# Fitting a minibinder to a Rap1a/Tai family immunity protein

A glycine, the residue with no side chain, lies at the center of a helical site on this target, a Rap1a/Tai family immunity protein from Enterobacterales. The binder is a 72-residue helical miniprotein. Every structure and binding effect described here is computed rather than measured.

Target sequence: MNMKRFLFFVGIFAFSFAVNAKSTNGNDLYDWSKSSDRMLNSRSGDDESFKSGLYMGYVTGAVDIMYVSGMICPPENATSGQMLDVVKLYLENHPERRADGASLIMNAALRSAFPCKK

Starting binder: SDEELKKEIEKTLEEIEEKIAELKKSKDPKDQELLKRIEKFGQYRRMKDGFFKAGNYELALKFLEMFLEAIN

Backbone model:
């Protein structure tokens, strides 16, 4: 009895939380990645600076975590700028995946580009 | 609040720095390998600066906490 009520209660709360909360997805990342390019062309405003900061933070943070965790194995000469480009290219080439959560995008893009040897 | 988030961020950064200091003193080869990985891409301060530039302290804290968990 109590176990079934607990699982039902947790399921309702998880569903309600997911419906009420917006999470970062591939469309957000793609939009942010394009602001980085517009800033280089010197026509950016404050919105462009925000989006560029979000893109940089999300990608560099994911790379740091995944690298120290052993989930990706980039070559010794790989750079942080290269990682930003890898994710952007993935988003450009996979518009069908942009509705996926941002963490799923990071895993897909970075692990396919920098797999670890078995 | 933002001020509470910034305090938690500073605490988390201090814990990260303490762990790095422990790794630098360790003779364990696994700890030295982890230290090399941290130093290669260990731009957790740059990641924090990106989110701070965007005013998103919640994401900054979340990523720092995940990073700390990954190196502990």
């Amino acid at each position: 009895m109590n176990m079934k009520r607990f699982l039902f209660f947790v399921g309702i709360f998880a569903f309600s939380f997911a419906v009420n909360a917006k999470s970062t997805n591939g469309n957000d990342l793609y939009d942010w990645s394009k602001s980085s390019d517009r800033m280089l062309n010197s026509r950016s405003g404050d919105d462009e600076s925000f989006k560029s900061g979000l893109y940089m933070g999300y990608v560099t943070g994911a790379v740091d975590i995944m690298y120290v965790s052993g989930m990706i194995c980039p070559p010794e000469n790989a750079t942080s700028g290269q990682m930003l480009d890898v994710v952007k290219l993935y988003l450009e080439n996979h518009p069908e995946r942009r509705a996926d959560g941002a963490s799923l995008i990071m895993n897909a893009a970075l692990r396919s580009a920098f797999p670890c040897k078995k | 609040s933002d001020e509470e988030l910034k305090k938690e961020i500073e605490k988390t950064l201090e814990e990260i720095e303490e762990k790095i200091a422990e790794l630098k003193k360790s003779k364990d080869p696994k700890d030295q390998e982890l230290l090399k990985r941290i130093e290669k891409f260990g731009q957790y301060r740059r990641m924090k600066d990106g989110f701070f530039k965007a005013g998103n302290y919640e994401l900054a804290l979340k990523f720092l906490e995940m990073f700390l968990e990954a190196i502990n």

The glycine is the target's G61, flanked by G57, Y58, D64 and I65, with Y67 and V68 farther along. The binder meets this surface with its second, third and fourth helices. Each variant is built on the best design so far and compared with it, and its mutations are kept only if it does better.

## Variant 1: A70G

The binder's A70, in helix 4, grazes the target's I65, V68 and S69. According to the model, A70G likely diminishes binding greatly. No reliable bound arrangement emerges. So little contact is at stake that the cause may be glycine's tendency to loosen a helix.

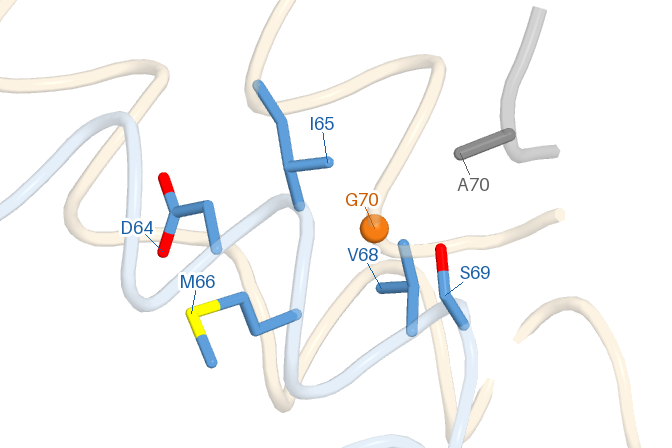
A70G is overlaid on the earlier pose near target I65, V68 and S69, with the old side chain gray, the new one orange and target residues blue. These views use one predicted model apiece and draw its polar contacts as dashes; the text counts only contacts that most of the models share.

## Variant 2: F67Y

The binder's F67, also in helix 4, rests against the target's D64, I65 and V68. The F67Y variant is predicted to lose much of its affinity. The model cannot place it with confidence. Tyrosine adds only a hydroxyl, which may find neither room nor a partner in this largely nonpolar contact.

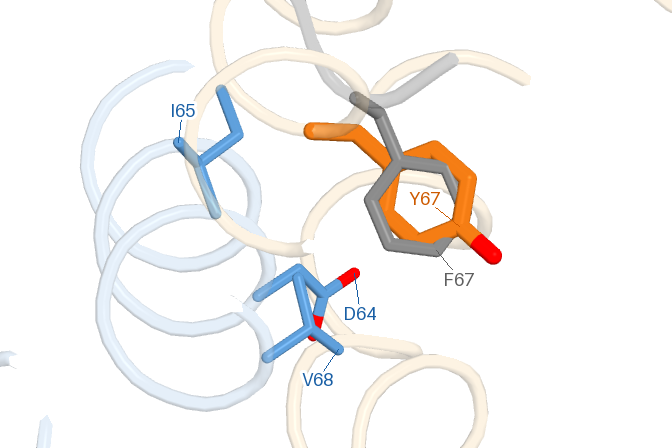
F67Y is overlaid on the earlier pose beside target D64, I65 and V68.

## Variant 3: A54Q

In helix 3, the binder's A54 lies against the target's F50 and L54. With A54Q introduced, predicted affinity falls sharply. Glutamine touches the same residues, so contacts alone do not explain the drop. A long, polar side chain may be hard to accommodate here.

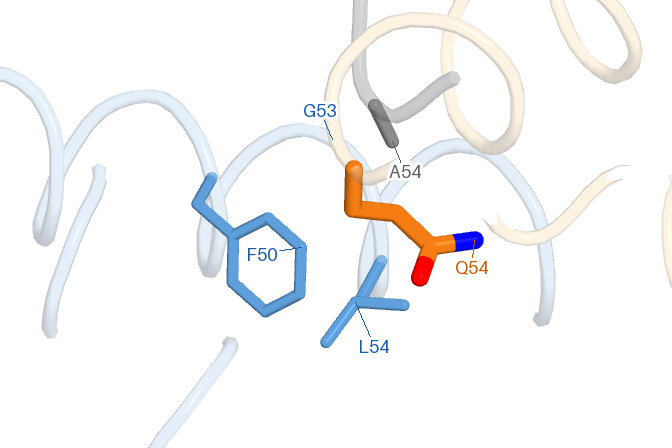
A54Q is shown with target F50, G53 and L54.

## Variant 4: M47H + F67N

The binder's M47, in helix 3, covers the target's G57 and G61, while F67 meets its D64, I65 and V68. This variant's affinity is estimated to be far below that of the best design so far.

H47 reaches the target's T60 and D64 as well as the glycines, but N67 only brushes D64 and I65. The binder's K53 gains contact with target G53, and its I71 loses target V68. A weakened hydrophobic patch on helix 4 is a plausible cause, though the mutations' effects cannot be separated.

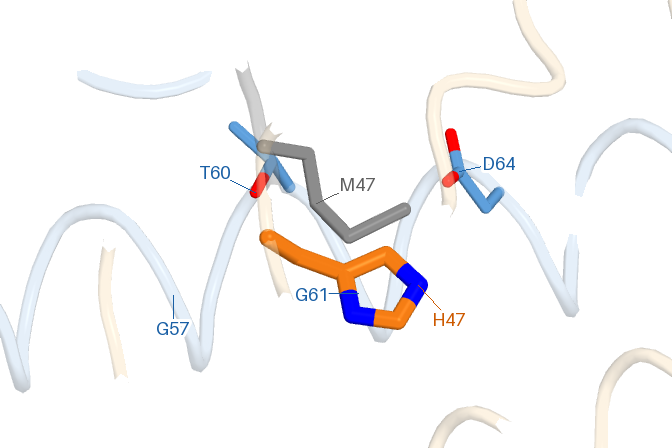
M47H is shown with target G57, T60, G61 and D64.

## Variant 5: R37Y + F63R

The binder's R37, in helix 2, lies along the target's Y67 and V68 and hydrogen-bonds to the Y67 backbone. F63, in helix 4, sits on the target's Y58 and G61. For predicted binding, R37Y + F63R is strongly detrimental. No dependable complex results. Burying a charge at position 63 could be costly, as could losing the arginine at 37.

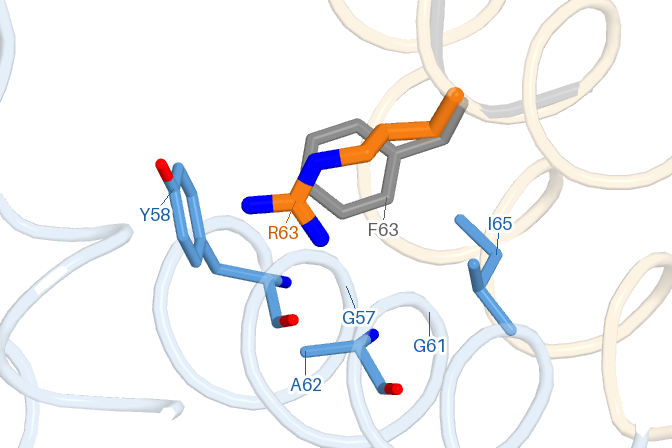
F63R is overlaid on the earlier pose near target Y58, G61 and I65.

## Variant 6: F41V

The binder's F41, in helix 2, touches the target's V63, Y67, P74, A78, T79 and M83. If you make F41V, predicted binding goes up, and this becomes the best design so far.

Valine has a smaller footprint, on target D64 and Y67. The binder's R46 gains a hydrogen bond to target S80, and its A54 now reaches target G53. Meanwhile, binder Q43 loses its backbone hydrogen bond to D64, and binder M47 leaves G57. Removing the bulky ring may let the binder settle more comfortably: a residue with many contacts is not necessarily the best fit.

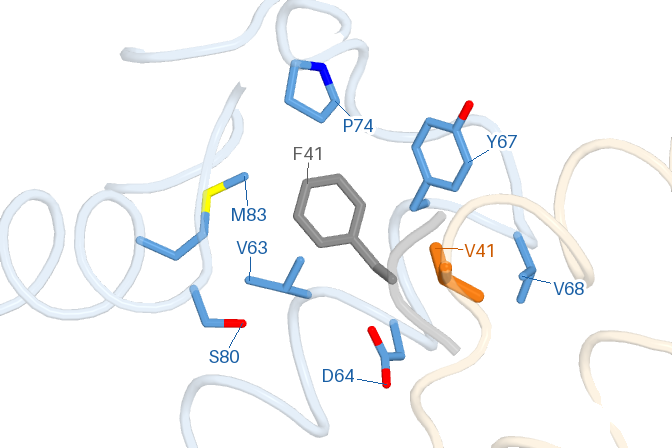
F41V is shown with target V63, D64, Y67, P74, S80 and M83.

## Variant 7: F63Y + A70F

On the design now carrying V41, the binder's F63 meets the target's Y58 and G61, and A70 skims its I65, V68 and S69. The model suggests that F63Y + A70F greatly diminishes binding. It finds no convincing placement. Both mutations add bulk to helix 4, and either could crowd the interface.

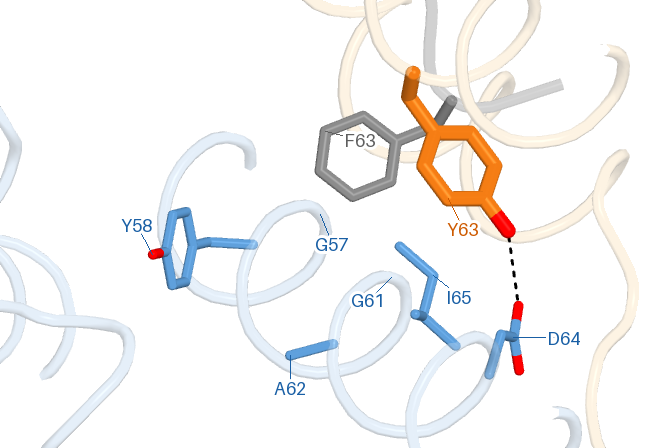
F63Y is shown with target Y58, G61 and I65.

## Variant 8: F51Y + M66V

The binder's F51, in helix 3, lies on the target's L54, G57 and Y58, and its M66, in helix 4, touches target I65. The F51Y + M66V variant is expected to lose affinity heavily. Its position on the target is uncertain. The hydroxyl may fit poorly, or the short, branched valine may suit both the helix and I65 less well than methionine.

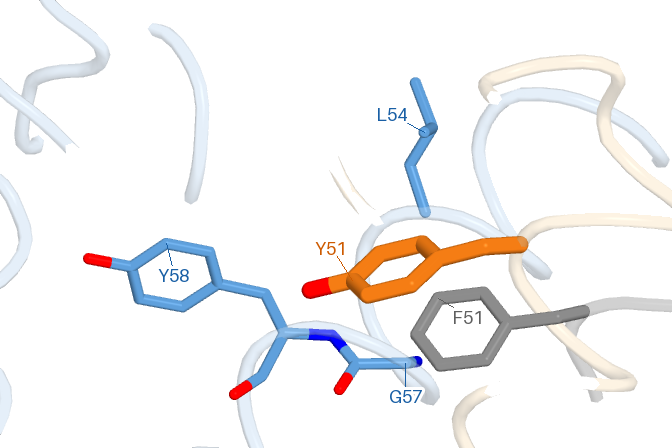
F51Y is shown with target L54, G57 and Y58.

## Variant 9: A70K

The binder's A70 makes only light contact with the target's I65, V68 and S69. With A70K introduced, computed affinity falls steeply. No trustworthy complex forms. Taken with the glycine and phenylalanine variants, this suggests that the position needs a small residue that also supports the helix.

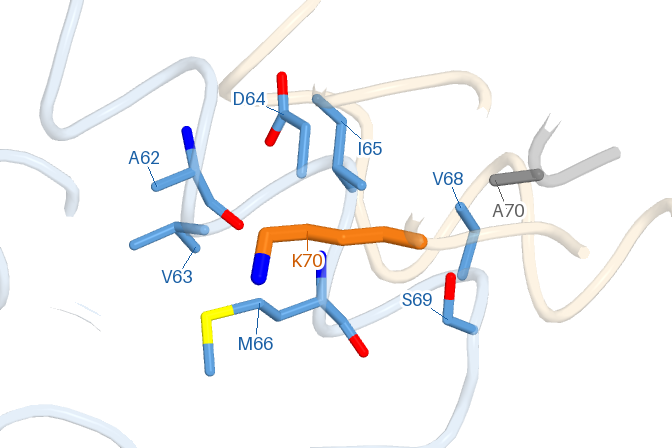
A70K is overlaid on the earlier pose near target I65, V68 and S69.

## Variant 10: R37K + F67M

The binder's R37 engages the target's Y67 and V68, and its F67 covers target D64, I65 and V68. This variant's affinity is estimated to be much lower than that of the best design so far. Its binding mode is unresolved. Lysine keeps the charge and methionine the hydrophobicity, so the flat shape of one or both original side chains may matter.

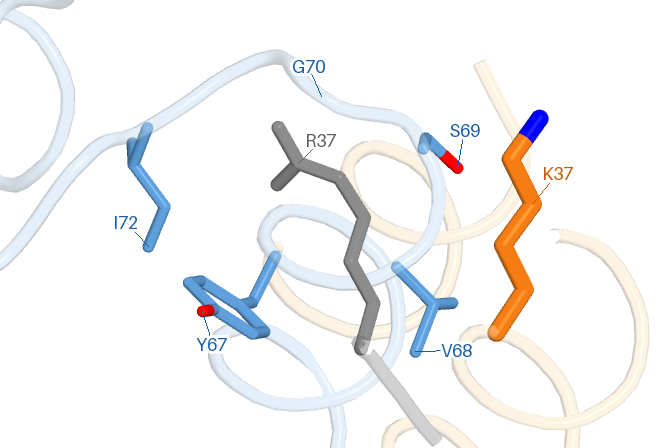
R37K is overlaid on the earlier pose near target Y67, V68 and S69.

## Variant 11: F51W

The binder's F51 lies across the target's L54, G57 and Y58. For modelled binding, F51W is highly detrimental. Tryptophan contacts the same residues, which leaves the loss unexplained. Its larger ring system may fit less closely over the glycine.

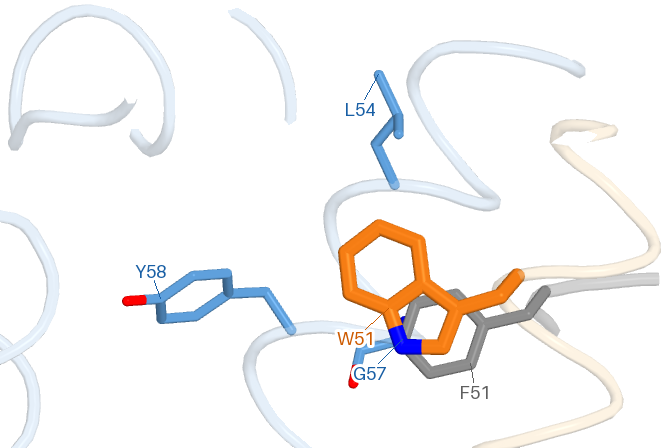
F51W is shown with target L54, G57 and Y58.

## Variant 12: D49E + A54G

In helix 3, the binder's D49 grazes the target's M56, while A54 presses on its F50, G53 and L54. If you make D49E + A54G, predicted binding goes up, and both mutations join V41 in the best design so far.

E49 still only grazes M56. G54 lightly touches alanine's former partners, and the binder's F51 loses contact with target L54. Less bulk at position 54 may relieve crowding, consistent with the glutamine result, but glutamate's greater helix propensity could also contribute. Neither mutation is tested alone.

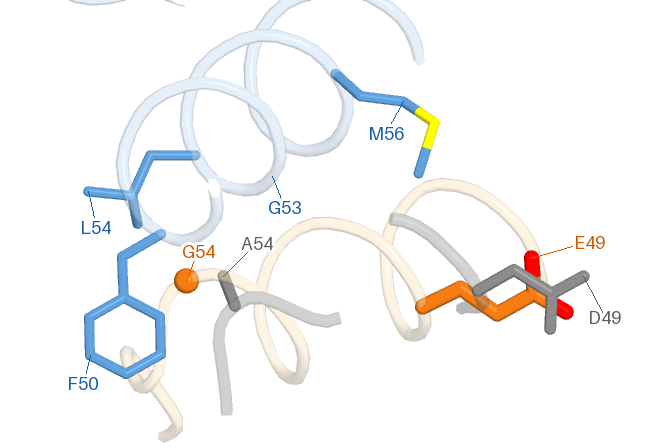
D49E + A54G is shown with target F50, G53, L54 and M56.

## Variant 13: F63M

The binder's F63 now contacts the target's Y58, G61 and I65. By the model's account, F63M likely weakens binding severely. Methionine keeps those partners and adds target A62, while the binder's K53 loses a hydrogen bond to target S52. Alongside the arginine and tyrosine variants, this points to a preference for a flat, wholly nonpolar ring.

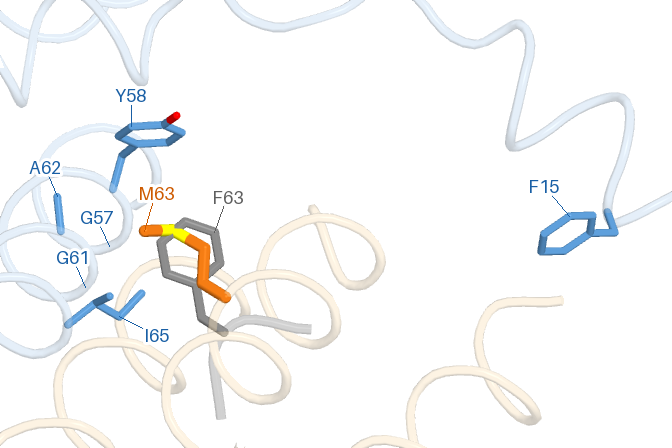
F63M is shown with target Y58, G61, A62 and I65.

## Variant 14: M66P

The binder's M66 leans on the target's I65. The M66P variant is predicted to suffer a large loss of affinity. The model settles on no clear complex. Proline lacks the backbone NH needed for helical hydrogen bonding, so it probably distorts helix 4.

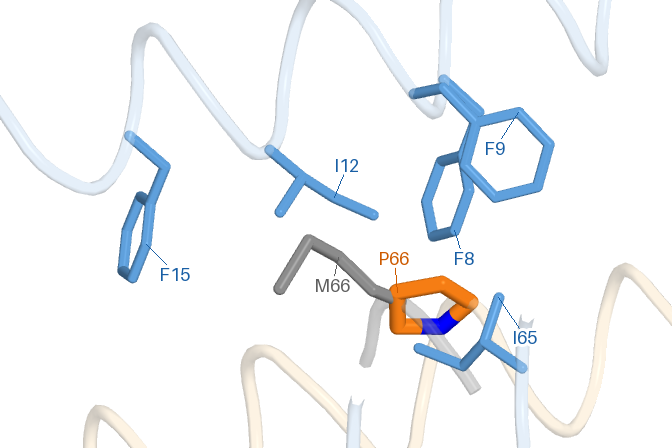
M66P is shown with target F8, F9, I12, F15 and I65.

## Variant 15: F51S

The binder's F51 now rests on the target's G57 and Y58. With F51S introduced, expected affinity falls markedly. Serine makes no lasting contact, and the binder shifts. Its M47 leaves target G61, and its K53 loses target S52 and G53. The phenyl ring appears to anchor helix 3, with neither smaller nor larger replacements serving as well.

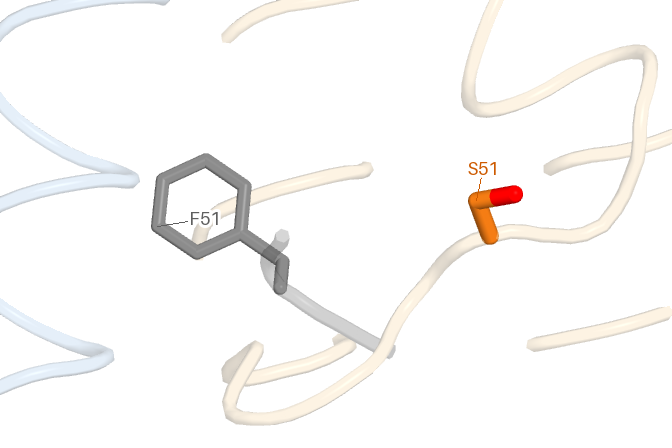
F51S is shown with the old binder overlaid on the new pose and no target residue close enough to draw.

## Variant 16: I38V

The binder's I38, in helix 2, just brushes the target's V68. The I38V variant's affinity is estimated to be higher than that of the best design so far, and the mutation is kept. Valine makes the same faint contact, so the interface offers no clear explanation. A small adjustment in the binder's own packing is possible.

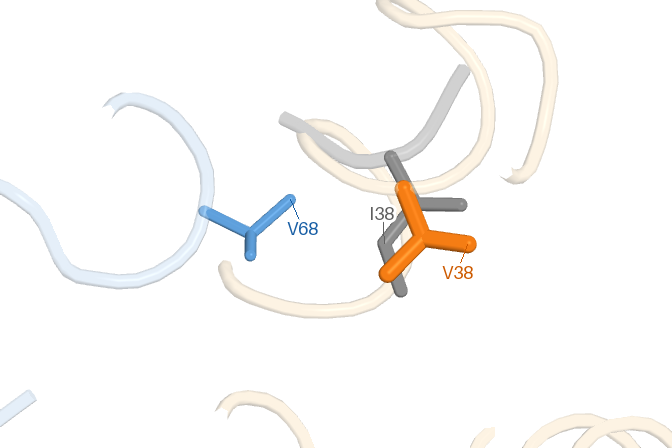
I38V is shown with target V68.

## What the target wants from a binder

The overall best design carries I38V + F41V + D49E + A54G. Its interface is modelled with confidence, and its predicted binding is far better than that of the starting binder.

Final binder: SDEELKKEIEKTLEEIEEKIAELKKSKDPKDQELLKRVEKVGQYRRMKEGFFKGGNYELALKFLEMFLEAIN

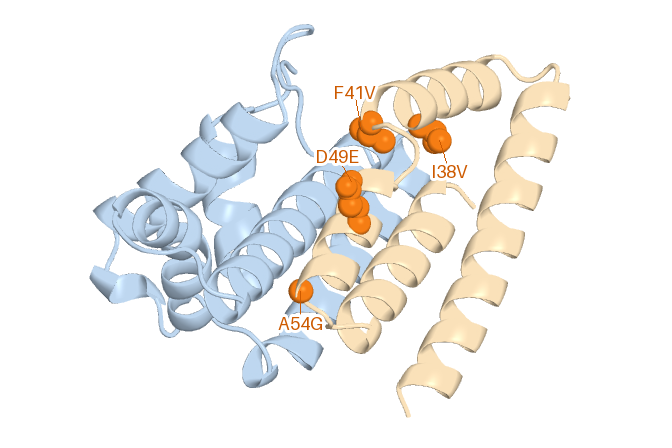
The final complex is shown with the target pale blue, the binder pale orange and the side chains that differ from the start as orange spheres.

The predictions favor phenylalanines along the target's glycine-rich helix: binder F51 over G57 and Y58, F63 over Y58, G61 and I65, and F67 against D64, I65 and V68. Each loses predicted affinity when replaced on its own. The binder's M47, M66 and I71 extend this nonpolar surface.

Around that core, the binder's R37 and K40 lie along target Y67. Hydrogen bonds join binder K40 to the backbone of target E76, R46 to S80, K53 to S52, and the M47 backbone to T60, although their individual worth is untested.

Elsewhere, the predictions favor modest side chains: valine at binder positions 38 and 41, alanine at 70, and glycine at 54 when paired with E49. They argue against extra bulk at 54 and 70, polar or resized replacements for the core phenylalanines, and glycine or proline at the tested positions in helix 4.